Researcher: The target is a DUF2442 domain-containing protein from Leptolyngbyaceae: MTLATQIASDIEQGVEPVEARYLPESRELEIRFNTGACYRWPVDSLQMQEKTADGWLDVSAPANEQLTNVRLWPHKEVVEFADIEQCFEVSALMRGQLGSKRWMQKLLS

The starting minibinder is: SIEEKLRKVLDKAKKEGLTSQQALQEFKRLVKKNPGFQNLGGDELNEIKEFFAESDNDEFERPKKAFLDLLLQ

The predicted pose of the binder on its target:
């Protein structure tokens, strides 16, 4: 491992989310990082699913009141809309993965 | 038992091809249904760690780690 690779690895290891919240006026999930960077995703573009007797079904647009309680799990890899128990991996959101491959294809069409 | 319930979730995840997101939500539902997960002792947490290491499905390593972190908080 070269010195340059070691320095880059150390920098990546220090970057993490510090706050997540729901923005009801724009219907966005916002995550702020310890670098000061903020990222936002439209909640209606996030694939939300619930388990039913018929299998996993997509959830229709949740109301603002259902989205207000946002939390980051310990070690900050998961963000959750706690009232509706919808979980997203922060690393996946950062890569632009907002749902399954099929869901992403629907968003692009 | 706790291990048996976790095995059911992992088996379902593998058999049904659940996404990482769906597996996380199943683990969270399991905790909601079983308050005993909130007061696990060190021996029980080690059993869960050993069970996760023994399961033959590497596909869910991120959800398994995130779930362990949630239990340890």

Modeller: All structures and outcomes here are computed predictions, untested by experiment.

Researcher: The first trial gives the binder alanine in place of Leu18, tyrosine in place of Gln21 and tyrosine in place of Asp69. What happens?

Modeller: Computed binding falls sharply, and no reliable pose emerges. Originally, Leu18 in a loop lies against target Trp56, while Gln21 in helix 2 hydrogen-bonds to the backbone of target Gln47 and rests on target Phe88. Asp69 in helix 4 touches target Pro74 and His75. Disturbing any of these could be responsible.

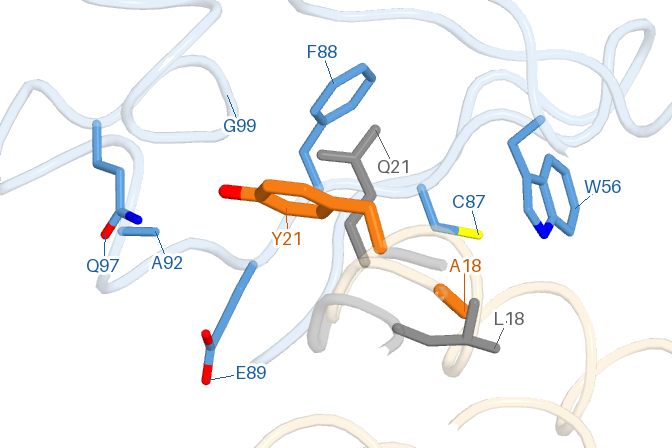
Tyrosine at 21 and alanine at 18 near target Trp56 and Phe88, with old side chains gray, new ones orange and target residues blue. In every panel, a dashed line is a polar contact in that particular model; the description keeps to bonds found in a majority of the models.

Researcher: What about leucine in place of Gln21 and lysine in place of Leu72?

Modeller: The pair is predicted to be very damaging, with placement uncertain. Leu72 has no stable target contact, so suspicion falls on leucine at 21, whose side chain cannot hydrogen-bond.

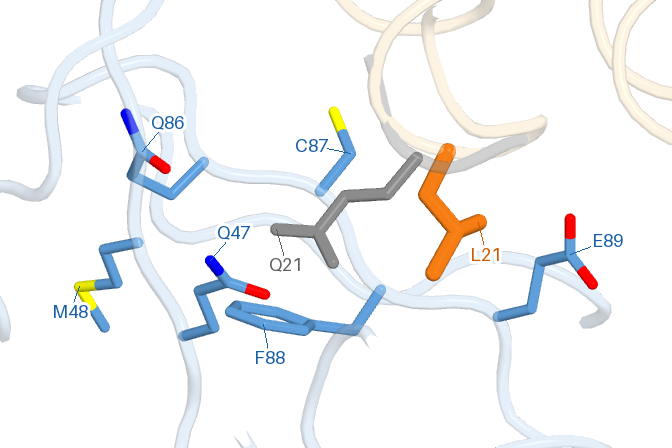
Leucine at 21, overlaid on the earlier pose, near target Gln47 and Phe88.

Researcher: Lysine in place of Gln21, lysine in place of Pro63 and tyrosine in place of Asp69?

Modeller: This scores far below the starting design and docks unconvincingly. Pro63 only grazes target Glu89, so losing the neutral amide at 21, or Asp69's hydrogen bond to target His75, may matter more.

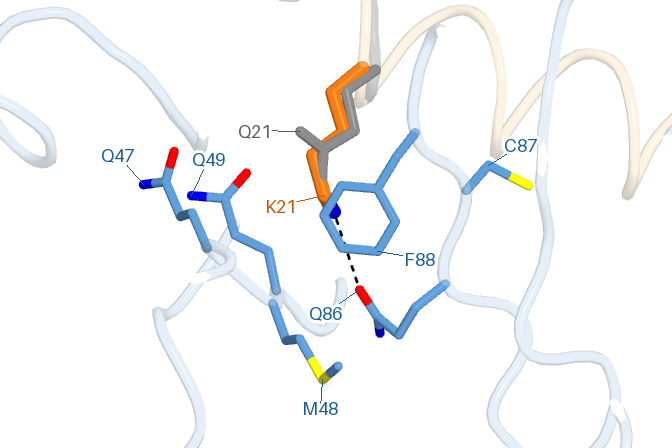
Lysine at 21 near target Gln47 and Phe88.

Researcher: Leucine in place of Gln21, with arginine in place of Asp56?

Modeller: The modelled interaction gets much weaker, without a dependable pose. The binder's Asp56 is a loop residue with no lasting target contact, which again suggests position 21.

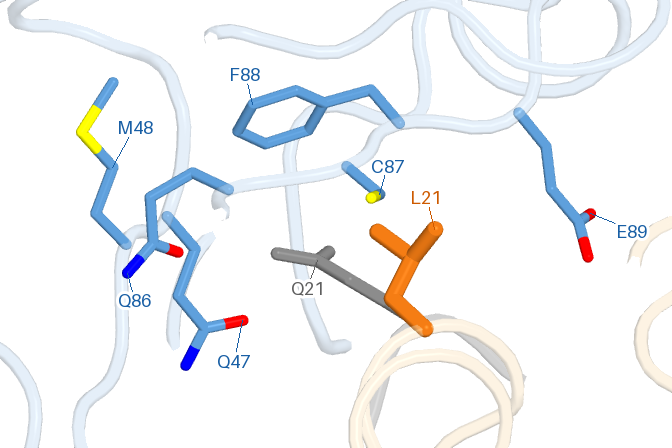
Leucine at 21 beside target Gln47 and Phe88.

Researcher: And leucine in place of Gln21 with phenylalanine in place of Val31?

Modeller: That is expected to reduce affinity greatly, and the pose is unresolved. Val31 in helix 2 makes no consistent target contact. Three different companion substitutions now give the same result with leucine at 21.

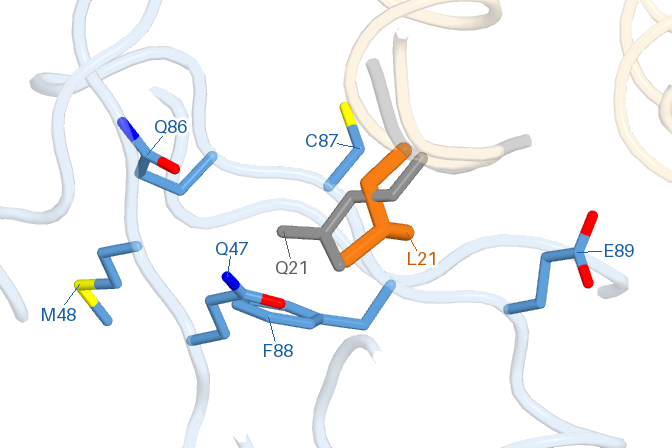
Leucine at 21 with target Gln47, Cys87 and Phe88.

Researcher: How about phenylalanine in place of Leu24, alanine in place of Gln25 and valine in place of Asp69?

Modeller: Computed binding goes down, with no trustworthy pose. In helix 2, Leu24 nestles against target Trp73, Val78 and Cys87, and Gln25 hydrogen-bonds to the backbone of target Gln49 and Cys87. Phenylalanine may crowd that patch, while alanine and valine give up side-chain hydrogen bonding.

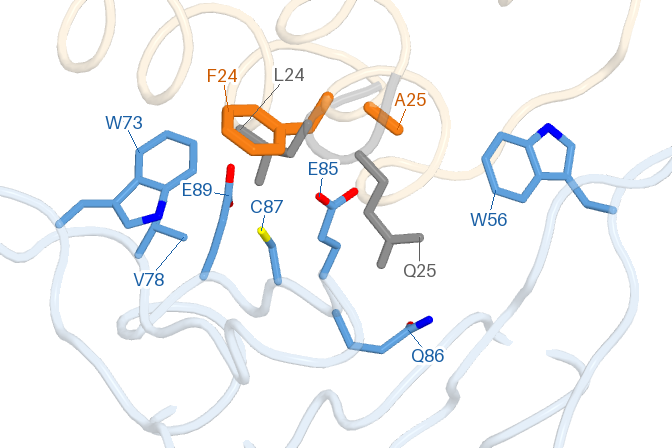
Phenylalanine at 24 and alanine at 25 near target Trp73, Val78 and Cys87.

Researcher: Tyrosine in place of Leu18 and arginine in place of Lys49?

Modeller: These are predicted to be advantageous, and this design becomes the reference. Tyr18 still lies against target Trp56, where an aromatic ring may stack well. Binder Gln22 gains packing with target Gln49, and binder Lys28 with target Trp73. Position 49 in helix 3 has no regular contact either way, though its contribution cannot be excluded.

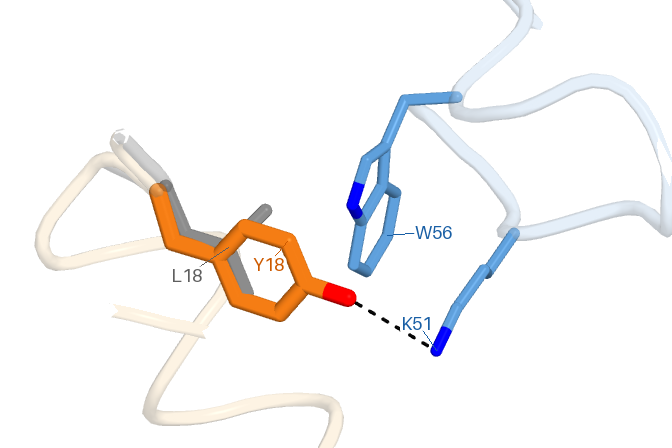
Tyrosine at 18 near target Lys51 and Trp56.

Researcher: Glycine in place of Lys28, phenylalanine in place of Val31 and proline in place of Leu40?

Modeller: The modelled interaction gets stronger, so all three enter the reference. Lys28 in helix 2 pairs with target Glu80 and touches target Trp73, but sits near the positive target Arg71. Relieving that repulsion may outweigh the lost contacts. Phe31 only brushes Arg71, and Pro40, in a loop, makes no steady contact. None can be credited individually.

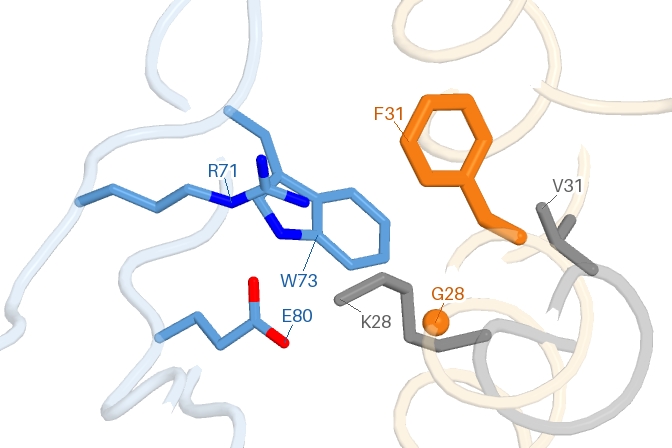
Glycine at 28 and phenylalanine at 31 near target Arg71, Trp73 and Glu80.

Researcher: Glycine in place of Gln21, aspartate in place of Gln22 and lysine in place of Arg62?

Modeller: Computed binding drops steeply, leaving no credible pose. Besides Gln21's contacts, this puts at risk Gln22's hydrogen bond to target Gln49. Arg62 in helix 4 also reaches target Glu77, Glu89 and Ser91, a network that lysine may not reproduce.

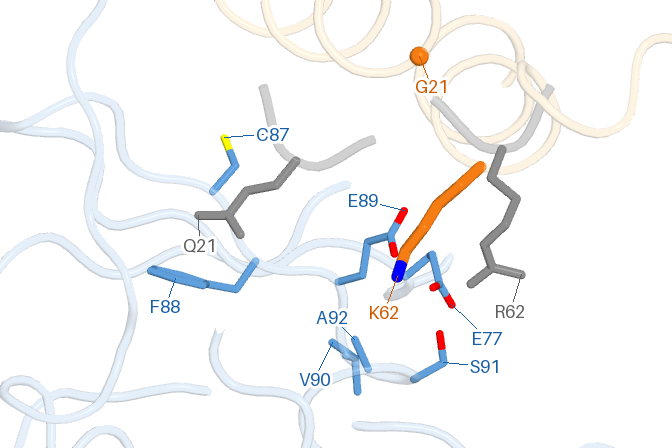
Lysine at 62 and glycine at 21, overlaid on the earlier pose, near target Glu77, Phe88 and Glu89.

Researcher: Arginine in place of Gln21, lysine in place of Arg29 and proline in place of Lys64?

Modeller: This scores far below the reference. Arg21 keeps the bond to target Gln47's backbone, and Lys29 packs against target Glu85. But the binder shifts, and its Ser20 and Arg62 lose hydrogen bonds to target Glu89 and Ser91, respectively. The longer arginine, or proline disturbing helix 4, could be the cause.

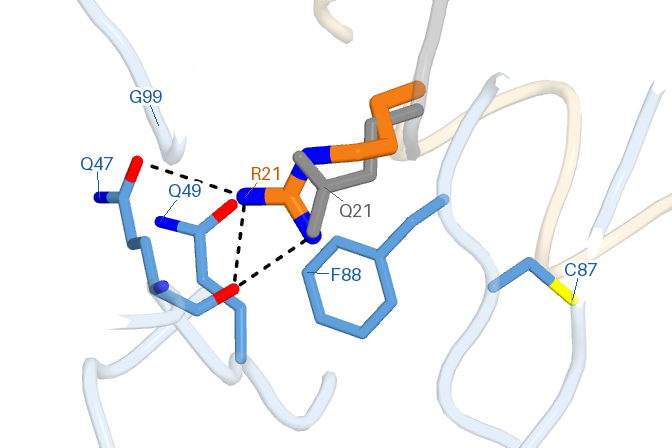
Arginine at 21 near target Gln47 and Phe88.

Researcher: Arginine in place of Ser20, histidine in place of Gln25 and glutamate in place of Phe67?

Modeller: The set is predicted to be severely damaging. Arg20 turns a hydrogen bond with target Glu89 into a salt bridge, but His25 loses the backbone bonds and leans on target Trp56. Glu67 gives up a faint contact with target Trp73, and the pose moves. The new charge pair apparently cannot compensate.

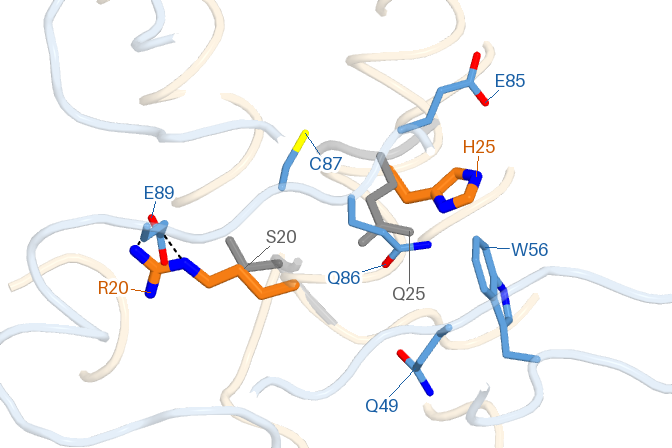
Histidine at 25 and arginine at 20 near target Trp56, Cys87 and Glu89.

Researcher: What do leucine in place of Gln21 and arginine in place of Asp56 do in the current reference?

Modeller: The modelled interaction again gets much weaker. Leu21 touches target Glu89 instead of Gln47 and Phe88, and binder Gln25 loses its bond to target Cys87's backbone. Arg56 forms no stable contact. This suggests that Gln21 also helps position its neighbours.

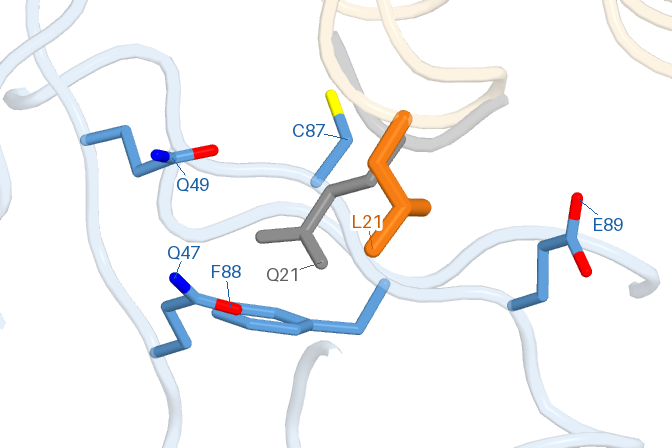
Leucine at 21 near target Gln47, Phe88 and Glu89.

Researcher: Phenylalanine in place of Tyr18, histidine in place of Lys32 and isoleucine in place of Arg62?

Modeller: These are expected to reduce affinity. Phe18 keeps contact with target Trp56. However, His32 in helix 2 trades bonds to target Glu85 and Ala82 for one to target Glu80, and Ile62 cannot form arginine's salt bridges. Losing positive charges beside target glutamates is a plausible cause.

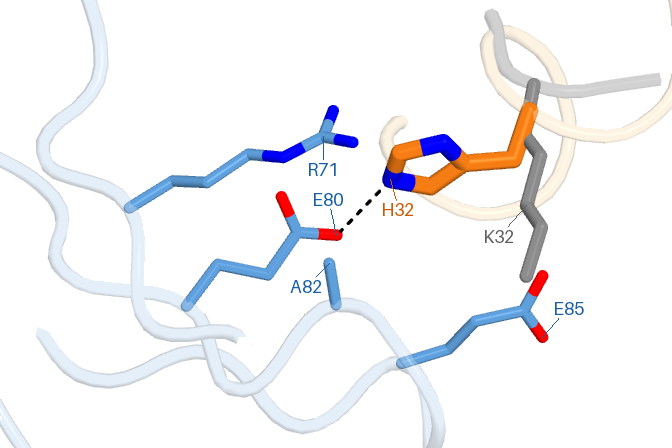
Histidine at 32 near target Glu80, Ala82 and Glu85.

Researcher: Tryptophan in place of Gln21, phenylalanine in place of Leu24 and lysine in place of Arg29?

Modeller: Computed binding goes far down, and placement is unreliable. Arg29 only skims target Glu85, so the likelier problem is bulky rings where Gln21 and Leu24 sit against the target.

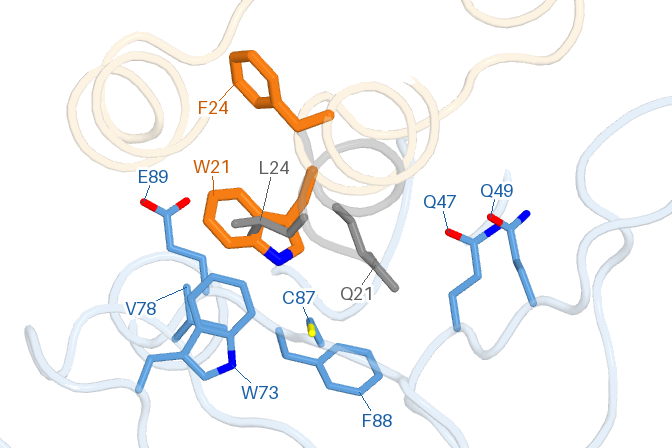
Tryptophan at 21 and phenylalanine at 24 near target Trp73, Val78 and Phe88.

Researcher: Methionine in place of both Gln21 and Gln22, with tyrosine in place of Asp69?

Modeller: This scores far below the reference, with no convincing pose. Methionine approximates glutamine's size but lacks the amide that bonds to target Gln47 and Gln49. Shape alone seems insufficient, although Tyr69 could also contribute.

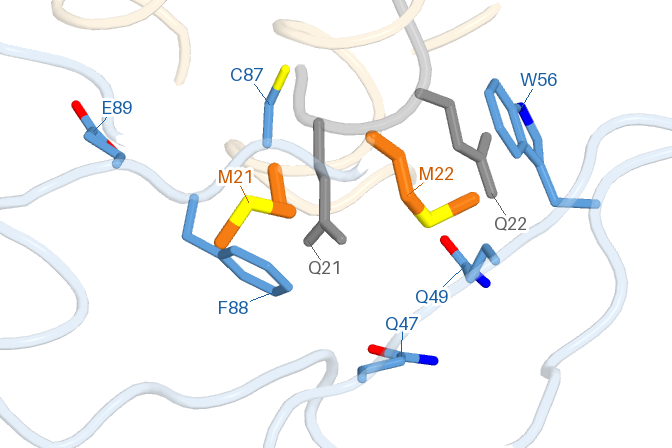
Methionines at 21 and 22 near target Gln47, Gln49 and Trp56.

Researcher: Glutamate in place of Lys12, aspartate in place of Glu26 and phenylalanine in place of Leu70?

Modeller: The modelled interaction gets weaker. Yet Glu12 in helix 1 replaces repulsion from target Lys51 with a salt bridge, Asp26 also pairs with Lys51, and Phe70 retains packing on target Trp73 and Pro74. The contacts do not explain the decline.

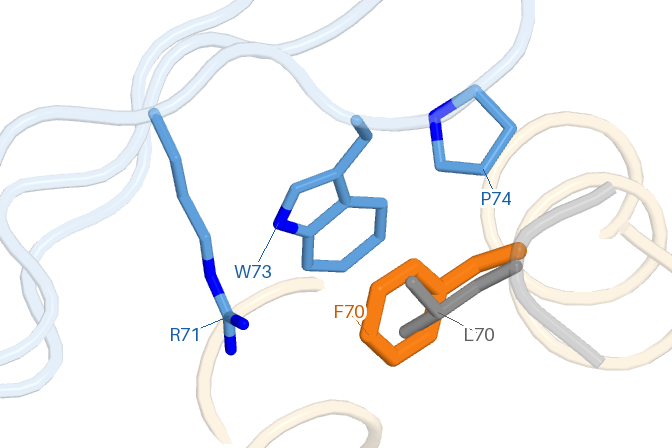
Phenylalanine at 70 near target Trp73 and Pro74.

Researcher: Lysine in place of Gln38, methionine in place of Ser55 and arginine in place of Asp56?

Modeller: These are expected to enhance affinity and join the reference. All are loop positions without steady target contacts, so the effect is probably indirect. Binder Lys65 gains a salt bridge to target Glu77, while binder Arg62 loses its bonds to Glu77 and Ser91. Arg56's presence here further implicates Leu21 in their earlier pairings.

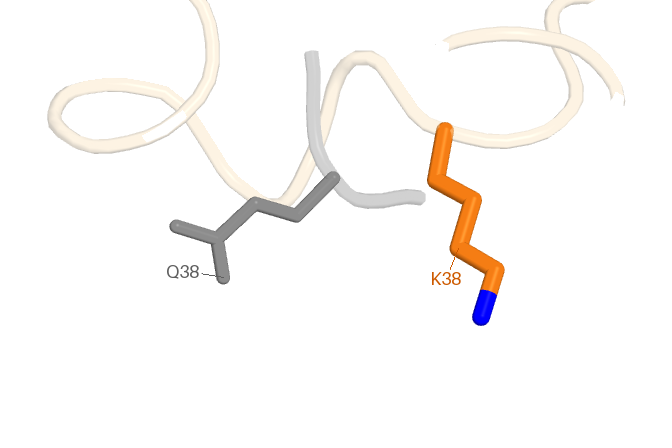
Lysine at 38, with no target residue close enough to draw.

Researcher: Which design is best overall?

Modeller: This latest reference, which scores far above the start and has a confidently predicted interface: SIEEKLRKVLDKAKKEGYTSQQALQEFGRLFKKNPGFKNPGGDELNEIREFFAEMRNDEFERPKKAFLDLLLQ

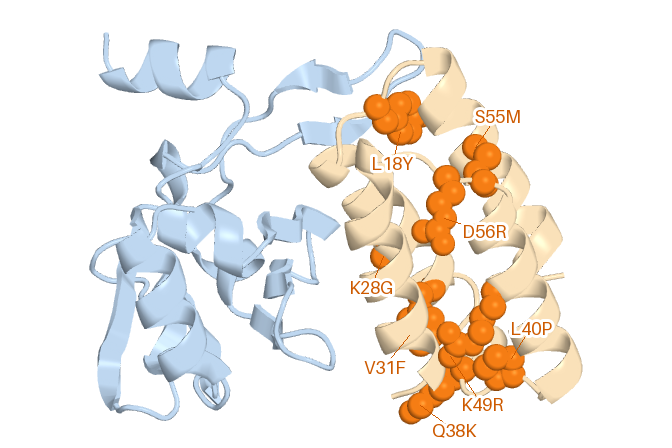
The final complex, with target pale blue, binder pale orange and substituted side chains as orange spheres.

Researcher: What does this target want from a binder?

Modeller: The predictions favor a helix with glutamines at 21, 22 and 25, hydrogen-bonding to target Gln47, Gln49 and Cys87, largely through the target's backbone. They favor leucine at 24 against target Trp73 and Val78, and tyrosine at 18 against target Trp56. Around these, binder Arg29 and Lys32 meet target Glu85, while binder Ser20 and Arg62 meet target Glu89.

Avoid replacing Gln21, since every design doing so is predicted to be far weaker. Bulk at 24, loss of the amide at 25 and positive charge at 28 also look unfavorable, although all of this is inferred from combined substitutions.